Point mutations in a minibinder against a bacterial AAA family ATPase

The target is an AAA family ATPase from bacteria, and the sequence shown may be only one domain of it.
Target: MKQSTALGILKSGRNVFLTGSAGTGKTFLINQYTSYLKERKIKPAIVAPTGIAASHIGGVTIHSFFSIGIREYIDEYYLDKLMQMKSVHERLSKLKVLIIDEVSMVSPGVFESMDKILRAIKFTDKPFGGVQIILSGDFFQLPPVSKE
Starting minibinder, 94 residues: EEEKEEKKEEIASSFQIFILDLETLHPDELDEETKKKFEKQAEKLPEFIRKLFGGLAKRYGLEIEVKAEIVEMADGTPAIGIKVKFLKDISKKQ

This is the structural model for those sequences.
Amino acid sequence: MKQSTALGILKSGRNVFLTGSAGTGKTFLINQYTSYLKERKIKPAIVAPTGIAASHIGGVTIHSFFSIGIREYIDEYYLDKLMQMKSVHERLSKLKVLIIDEVSMVSPGVFESMDKILRAIKFTDKPFGGVQIILSGDFFQLPPVSKE
Amino acid sequence: EEEKEEKKEEIASSFQIFILDLETLHPDELDEETKKKFEKQAEKLPEFIRKLFGGLAKRYGLEIEVKAEIVEMADGTPAIGIKVKFLKDISKKQ
Repeated sequence: MKQSTALGILKSGRNVFLTGSAGTGKTFLINQYTSYLKERKIKPAIVAPTGIAASHIGGVTIHSFFSIGIREYIDEYYLDKLMQMKSVHERLSKLKVLIIDEVSMVSPGVFESMDKILRAIKFTDKPFGGVQIILSGDFFQLPPVSKE
Repeated sequence: EEEKEEKKEEIASSFQIFILDLETLHPDELDEETKKKFEKQAEKLPEFIRKLFGGLAKRYGLEIEVKAEIVEMADGTPAIGIKVKFLKDISKKQ
């Protein structure tokens, strides 16, 4: 798929899984899209499952961005606490685009927690609160594994 | 209808994600190497997506249906879309 076609799909607001081996231009495409969003006053979030992966893309860890500590799952009590944390609520309520790098390393529990938190913050039953989800990884190179 | 299923499933919600493989040109203009990659993605991606979303479905007491399809983008370019449906199943035995 051409870079320009892929960028057009991203600009349409669709949810996307970017796949391909290292050096296929995934990071370049992500940077093009984030630049487009910033010109339109939209600040995307770039997250990854580990600190090393997050550092490579100029993002933060999933656990840090969602303020879930080392949790894999969150219960309703903790969700209520998150909803009352002003800085977390303000950050997440403004979120329109979430880019998740190294998605093959994201555990199902962490993935569910992101969905649960975003639905609660956005007051909607839409998956991920209606936020545009962009997954990135090389699905065919490595099997999913839990890290940490 | 066919065997033990005596009920209808309701769609509780759906989620669609588009697969962008930057190594693959247009799926409709496939050479043999590209065709093999496309077939591999069509076979394995639904299982990966089911694994990723399956816990979500179970948390809400729902079943999950994951289907791959070819969809046309606004510029006419074909792409692989993965549709995830969260379904109510009212006939599962205890």
Every structure and every effect described here is computed by prediction, and none has been confirmed by experiment.

The first variant carries two neighbouring mutations in the loop after the binder's first strand: glutamate in place of Leu22 and asparagine in place of Glu23. Predicted affinity: a plain loss. In the starting design, which is the current lead, Leu22 rests on the target's Lys26 and Leu29, while the side chain of Glu23 hydrogen-bonds to the target's Ser21. The variant's interface is not modelled with confidence. A likely reason is that a charged side chain suits Leu29 poorly, but the pair cannot be separated here. The lead stays as it was.

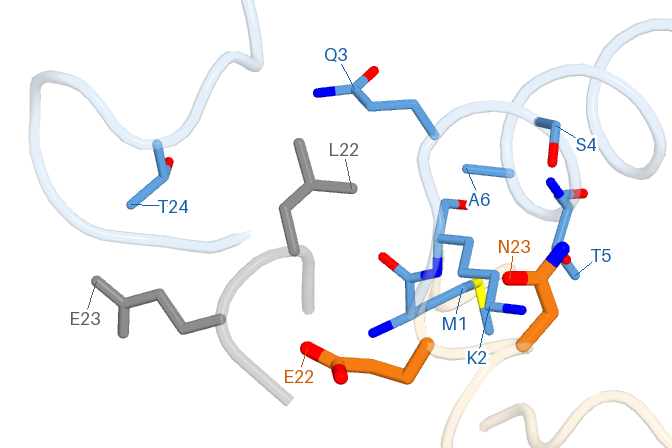
Glutamate in place of Leu22 and asparagine in place of Glu23, with the target's Met1, Lys2, Gln3, Ser4, Thr5, Ala6 and Thr24 drawn. Dashes in these pictures mark polar contacts in a single prediction; a bond that most other predictions lack is treated as absent in the text.

As a variant of the current lead, methionine in place of Phe53 is predicted to be a weaker binder of the target, by a plain margin. Phe53 sits on the binder's first helix and lies against two aromatic residues of the target, Phe111 and Phe128. Methionine is also hydrophobic, yet the model no longer settles on a clear placement. The inference is that the aromatic ring matters between two other aromatics, and methionine has none to offer. Phe53 is kept.

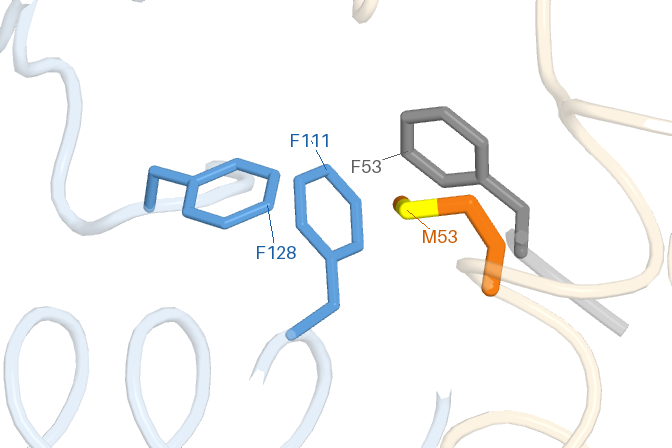
Methionine in place of Phe53, with the target's Phe111 and Phe128 drawn.

Next, tryptophan is tried in place of Ile17, and binding to the target drops, per the model, by a plain amount. Ile17 is in the middle of the binder's first strand, where it touches the target's Asn15, Val16, Phe17 and Leu135. With tryptophan there, the predicted complex loses its definition. Tryptophan is hydrophobic too, so greasiness is not what is missing. Its much larger size is the probable trouble. The lead is unchanged.

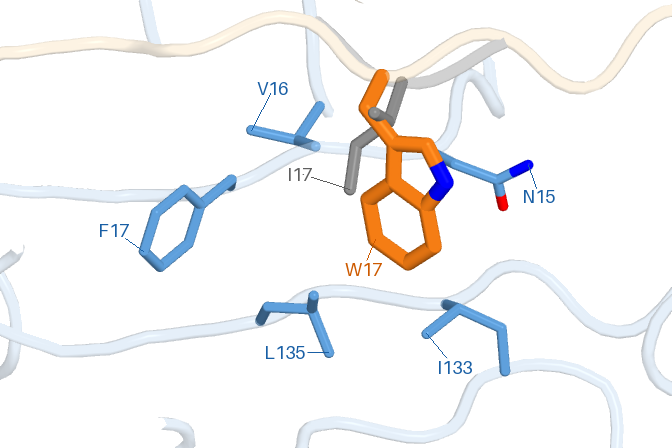
Tryptophan in place of Ile17, with the target's Asn15, Val16, Phe17, Ile133 and Leu135 drawn.

The same position can be tested in the other direction, with valine in place of Ile17. What this mutation does, basically, is reduce predicted binding, again plainly. Valine is isoleucine with one carbon fewer, so shape and character barely change, but the pose still becomes uncertain. Taken with the tryptophan variant, this suggests that the spot facing Asn15, Val16, Phe17 and Leu135 is sensitive to size both ways. Ile17 remains in the lead.

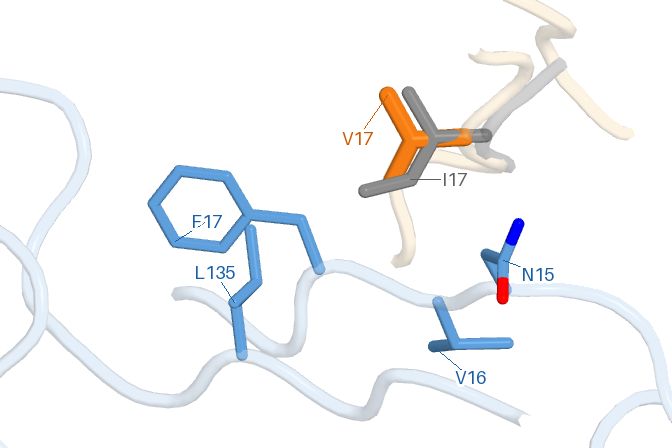
Valine in place of Ile17, with the target's Asn15, Val16, Phe17 and Leu135 drawn.

Following a mutation to serine in place of Leu20, the binder–target complex shows plainly impaired binding in the prediction. Leu20 is near the end of the first strand and has a rich set of hydrophobic neighbours on the target: Met1, Ala6, Ile9, Val16 and Leu18. Its backbone also pairs with the target's Phe17 and Thr19. Serine is small and polar, so it presumably gives up most of that hydrophobic contact. The model offers no dependable interface for it, and Leu20 stays.

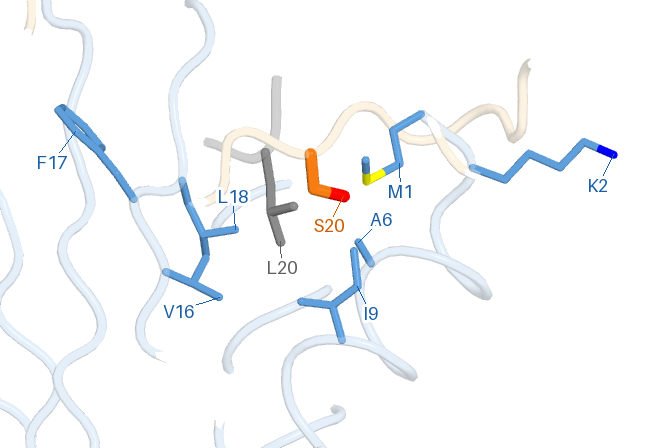
Serine in place of Leu20, with the target's Met1, Lys2, Ala6, Ile9, Val16, Phe17 and Leu18 drawn.

The next variant returns to the loop, with leucine in place of Glu23 and nothing else altered. With this mutation, the binder is predicted to grip the target worse, by a plain margin. Glu23 lies beside the target's Gly20 and Thr24, and its side chain hydrogen-bonds to Ser21, to both the backbone and the side chain. Leucine is of similar size but cannot form hydrogen bonds through its side chain, which probably accounts for the loss. No trustworthy arrangement emerges for the variant. The lead keeps Glu23.

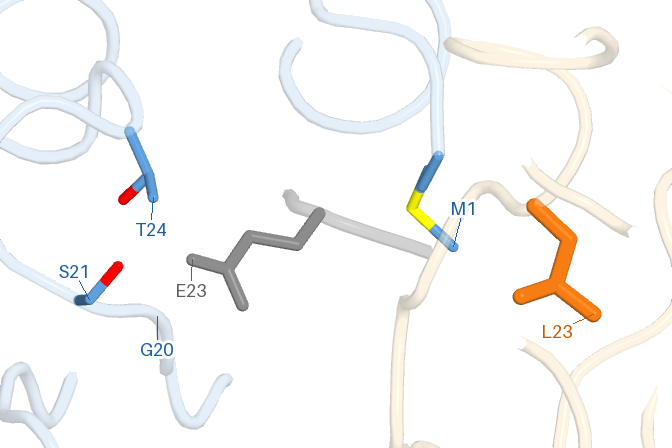
Leucine in place of Glu23, with the target's Met1, Gly20, Ser21 and Thr24 drawn.

Now valine goes in place of Leu56, on the first helix of the binder. Predicted affinity: a large gain. Leu56 lies against the target's Glu112 and Asp115, and its backbone hydrogen-bonds to Glu112. Valine keeps both side-chain contacts, though that hydrogen bond is no longer listed. Nearby, the binder's Arg59 now also meets the target's Lys116, and its Tyr60 reaches Arg119. A shorter hydrophobic side chain may simply suit these two acidic neighbours better, but the contacts do not explain so large an effect. This variant becomes the current lead, so Val56 is carried forward.

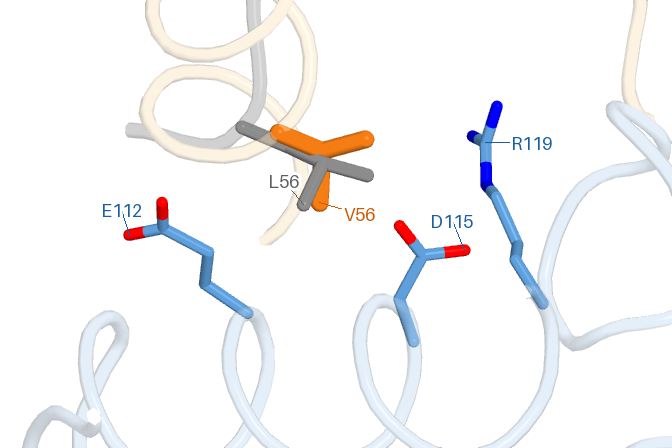
Valine in place of Leu56, with the target's Glu112, Asp115 and Arg119 drawn.

As a variant of this new lead, glycine in place of Ser13 together with glutamate in place of Leu25 is predicted to be an equally effective binder of the target. Ser13 begins the first strand and only grazes the target's Pro127, a contact that glycine does not reliably keep. Leu25, in the loop, lies loosely near Met1 and Lys2 of the target, and glutamate does the same. Where so little contact is at stake, little change is unsurprising, although two opposing effects could also cancel. Neither mutation is carried forward.

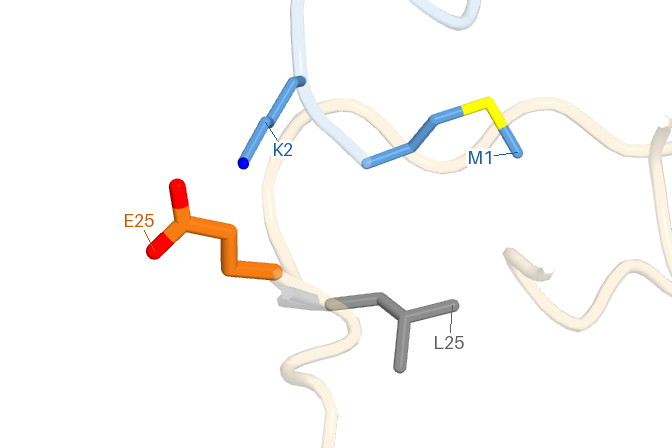
Glutamate in place of Leu25, with the target's Met1 and Lys2 drawn.

Proline is then tried in place of Gly55, on the first helix; binding to the target holds steady, per the model. Gly55 has only a glancing contact with the target's Glu112, whereas proline settles against Pro108. Elsewhere the binder's Gln41 gains a contact with the target's Phe139. Proline often disturbs helices because its backbone cannot donate the usual hydrogen bond, so a cost there may offset the added contact, though the contacts cannot show this. The lead retains Gly55.

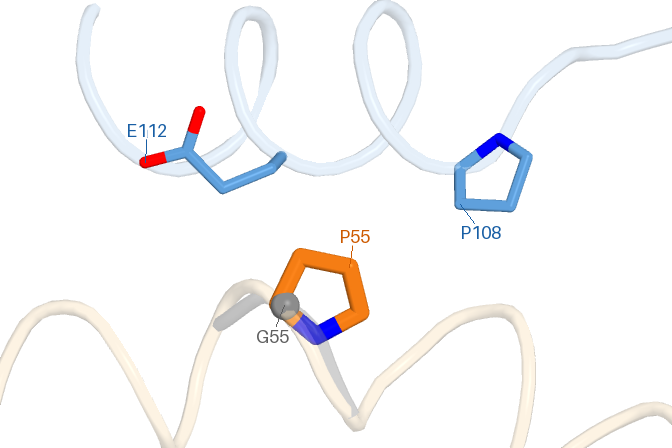
Proline in place of Gly55, with the target's Pro108 and Glu112 drawn.

Another pair of loop mutations follows: phenylalanine in place of Glu23 and valine in place of Leu25. What they do together, basically, is reduce predicted binding, and by a large amount. Glu23 again supplies side-chain hydrogen bonds to the target's Ser21 and touches Thr24, while Leu25 is only loosely placed near Met1 and Lys2. The variant has no well-defined pose. Phenylalanine cannot replace the lost hydrogen bonds, which agrees with the earlier leucine result, but the share owed to Val25 is unknown. Both original residues stay.

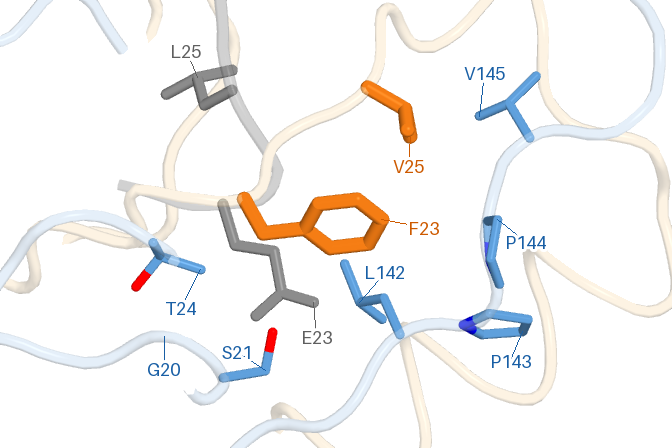
Phenylalanine in place of Glu23 and valine in place of Leu25, with the target's Gly20, Ser21, Thr24, Leu142, Pro143, Pro144 and Val145 drawn.

Following a mutation to proline in place of Ser14, the binder–target complex shows badly impaired binding in the prediction. Ser14 is in the first strand and scarcely meets the target, with only a light touch on Pro127. Lost side-chain contact therefore seems too small a cause. Proline lacks the backbone hydrogen that strands use for pairing, so the damage is more likely to the strand itself. The modelled interface becomes unreliable, and the lead is left alone.

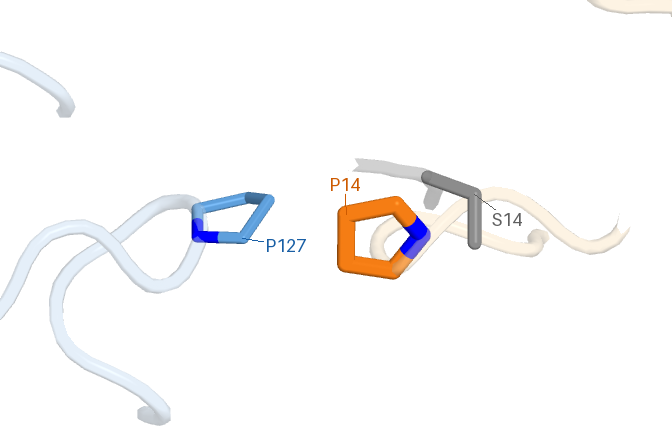
Proline in place of Ser14, with the target's Pro127 drawn.

The next variant combines histidine in place of Phe18, on the first strand, with tryptophan in place of Leu52, on the first helix. With these mutations, the binder is predicted to grip the target far worse. Phe18 lies on the target's Arg14 and its backbone pairs with Asn15 and Phe17; Leu52 rests against Phe111. Neither new side chain is placed with confidence. Histidine is more polar than phenylalanine and tryptophan bulkier than leucine, so either could be at fault, and nothing here separates them. Neither is kept.

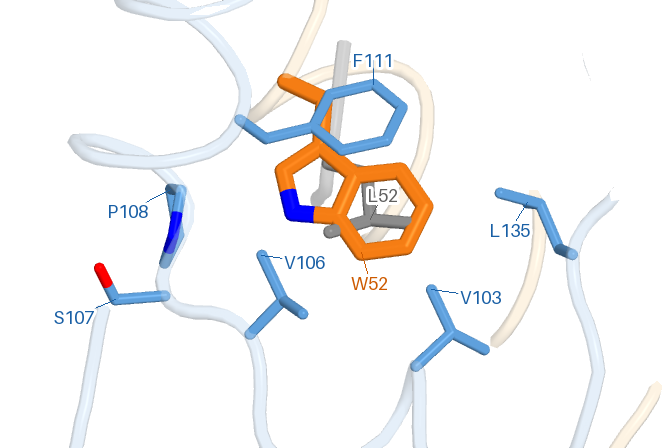
Tryptophan in place of Leu52, with the target's Val103, Val106, Ser107, Pro108, Phe111 and Leu135 drawn.

Arginine now takes the place of Lys51 on the first helix. Predicted affinity: parity. Lys51 lies along the target's Pro108, and arginine makes the same contact. Both side chains are long, flexible and positively charged, so a near-equal result is easy to accept. The mutation is not carried forward, and Lys51 stays in the lead.

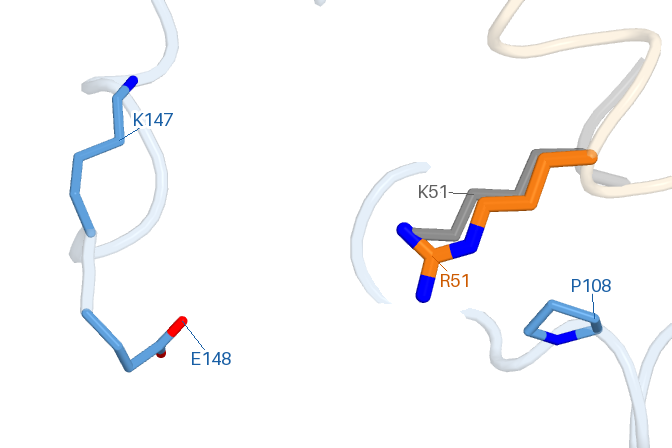
Arginine in place of Lys51, with the target's Pro108, Lys147 and Glu148 drawn.

As a variant of the current lead, valine in place of Ile19 is predicted to be a stronger binder of the target, by a plain margin. Ile19 is on the first strand, against the target's Phe17. Valine touches Phe17, Met1 and Thr19, but only lightly. Further off, the binder's Phe15 gains Phe128 and its Gln41 gains Phe139, while Ile17 loses Asn15 and Leu135. With contacts both won and lost, the list does not explain the gain. It does suggest that a slightly smaller hydrophobic residue is enough here. Val19 joins Val56 in the new lead.

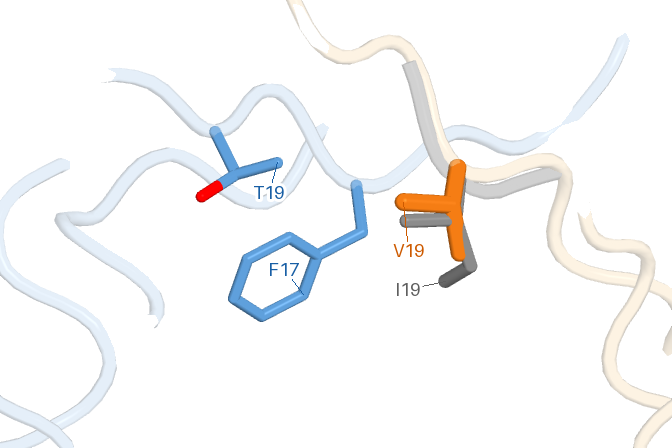
Valine in place of Ile19, with the target's Phe17 and Thr19 drawn.

Two distant positions change together next: isoleucine in place of Phe15, on the first strand, and tyrosine in place of Arg59, on the first helix. Binding to the target rises plainly, per the model. Ile15 keeps Phe15's contacts with the target's Asn15, Pro127 and Ile133 but gives up Phe128. Arg59 had a salt bridge to Glu112 while sitting close to the like-charged Lys116; Tyr59 instead hydrogen-bonds to Glu76 and still lies on Lys116. Removing that repulsion may help, but the credit cannot be divided between the two mutations. Both enter the lead.

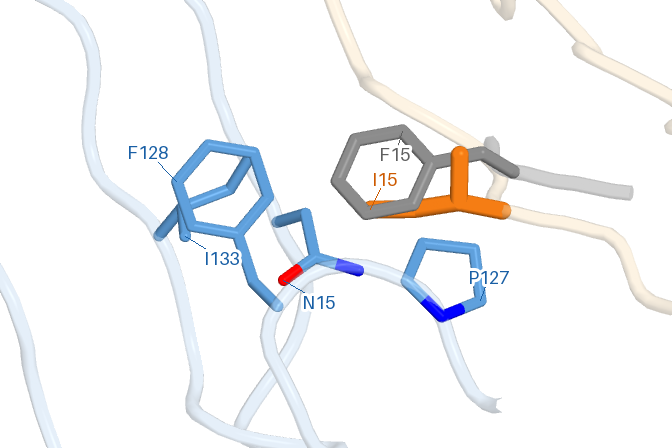
Isoleucine in place of Phe15, with the target's Asn15, Pro127, Phe128 and Ile133 drawn.

Alanine is then put in place of the binder's Thr24, in the loop after the first strand. What this does, basically, is leave predicted binding as it was. The residue's contact with the target is a hydrogen bond between its backbone and that of Met1, and it survives the mutation. Since alanine changes only the side chain, the neutral result fits. The binder's Lys40 and Glu47 pick up contacts with Phe139 and Val145, with no net benefit. Thr24 is retained.

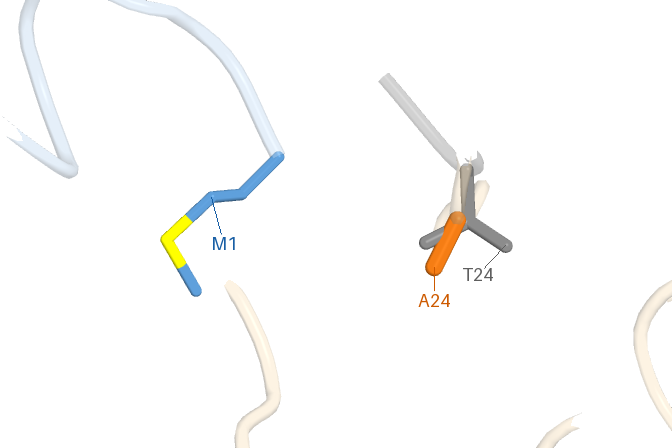
Alanine in place of the binder's Thr24, with the target's Met1 drawn.

Following asparagine in place of Gln16, on the first strand, and lysine in place of Gln41, on the first helix, the binder–target complex shows essentially unchanged binding in the prediction. Residue 16 uses its backbone to hydrogen-bond to the target's Asn15, and still does so as asparagine. Lysine at 41 stays against Phe140, as glutamine did. With the main contacts preserved at both places, parity is reasonable, though small opposite effects could be hidden in the pair. The lead is not replaced.

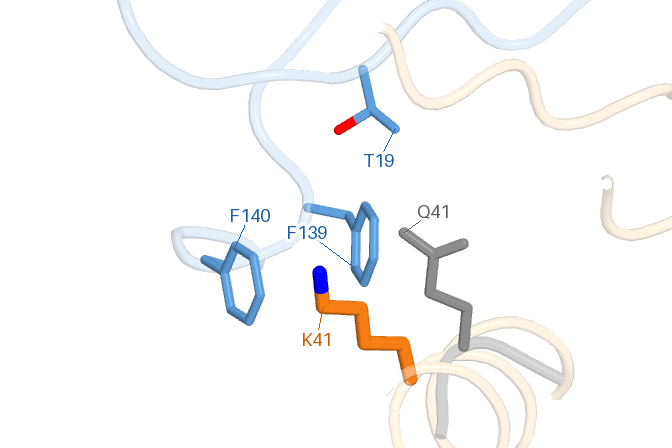
Lysine in place of Gln41, with the target's Thr19, Phe139 and Phe140 drawn.

The best design overall is therefore the lead with Ile15, Val19, Val56 and Tyr59, predicted to bind far better than the starting minibinder.
Best design: EEEKEEKKEEIASSIQIFVLDLETLHPDELDEETKKKFEKQAEKLPEFIRKLFGGVAKYYGLEIEVKAEIVEMADGTPAIGIKVKFLKDISKKQ

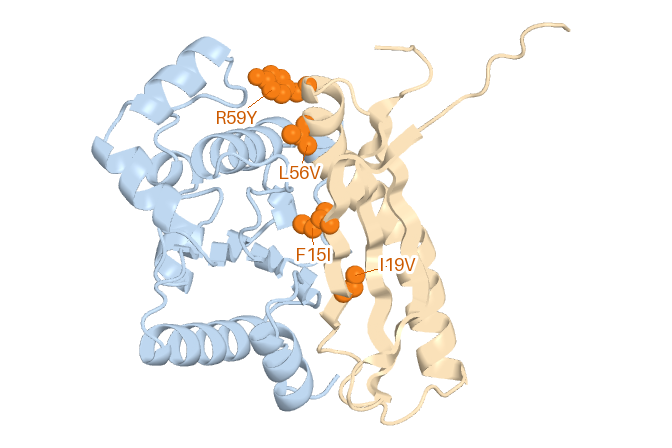
The whole complex, with the target in pale blue, the binder in pale orange, and the side chains that differ from the starting design as orange spheres.

What does this target seem to want from a binder? The predictions favor a first strand that pairs with the target's residues 15 to 19 and carries hydrophobic side chains of carefully chosen size. Position 17 favors isoleucine over both valine and tryptophan, position 20 favors leucine over serine, and position 19 favors valine over isoleucine. Proline at position 14 is best avoided. In the loop, Glu23 is worth keeping for its hydrogen bonds to Ser21: leucine alone loses, and the asparagine and phenylalanine variants, each with a second mutation, lose as well. Leu22 probably should stay hydrophobic, though it was changed only alongside Glu23.

On the first helix, the predictions favor an aromatic ring at position 53, facing Phe111 and Phe128, and valine rather than leucine at position 56, beside Glu112 and Asp115. Isoleucine at 15 and tyrosine at 59 are favored as a pair, with their separate worth unknown. Phe18 and Leu52 are safer left alone, since changing both together is costly. Lys51 tolerates arginine and the binder's Thr24 tolerates alanine, so these positions offer little leverage. The general habit to take away is to match size closely where a side chain is buried against the target, keep polar groups that have a partner, and expect little from positions that only brush the surface, unless the mutation threatens the backbone.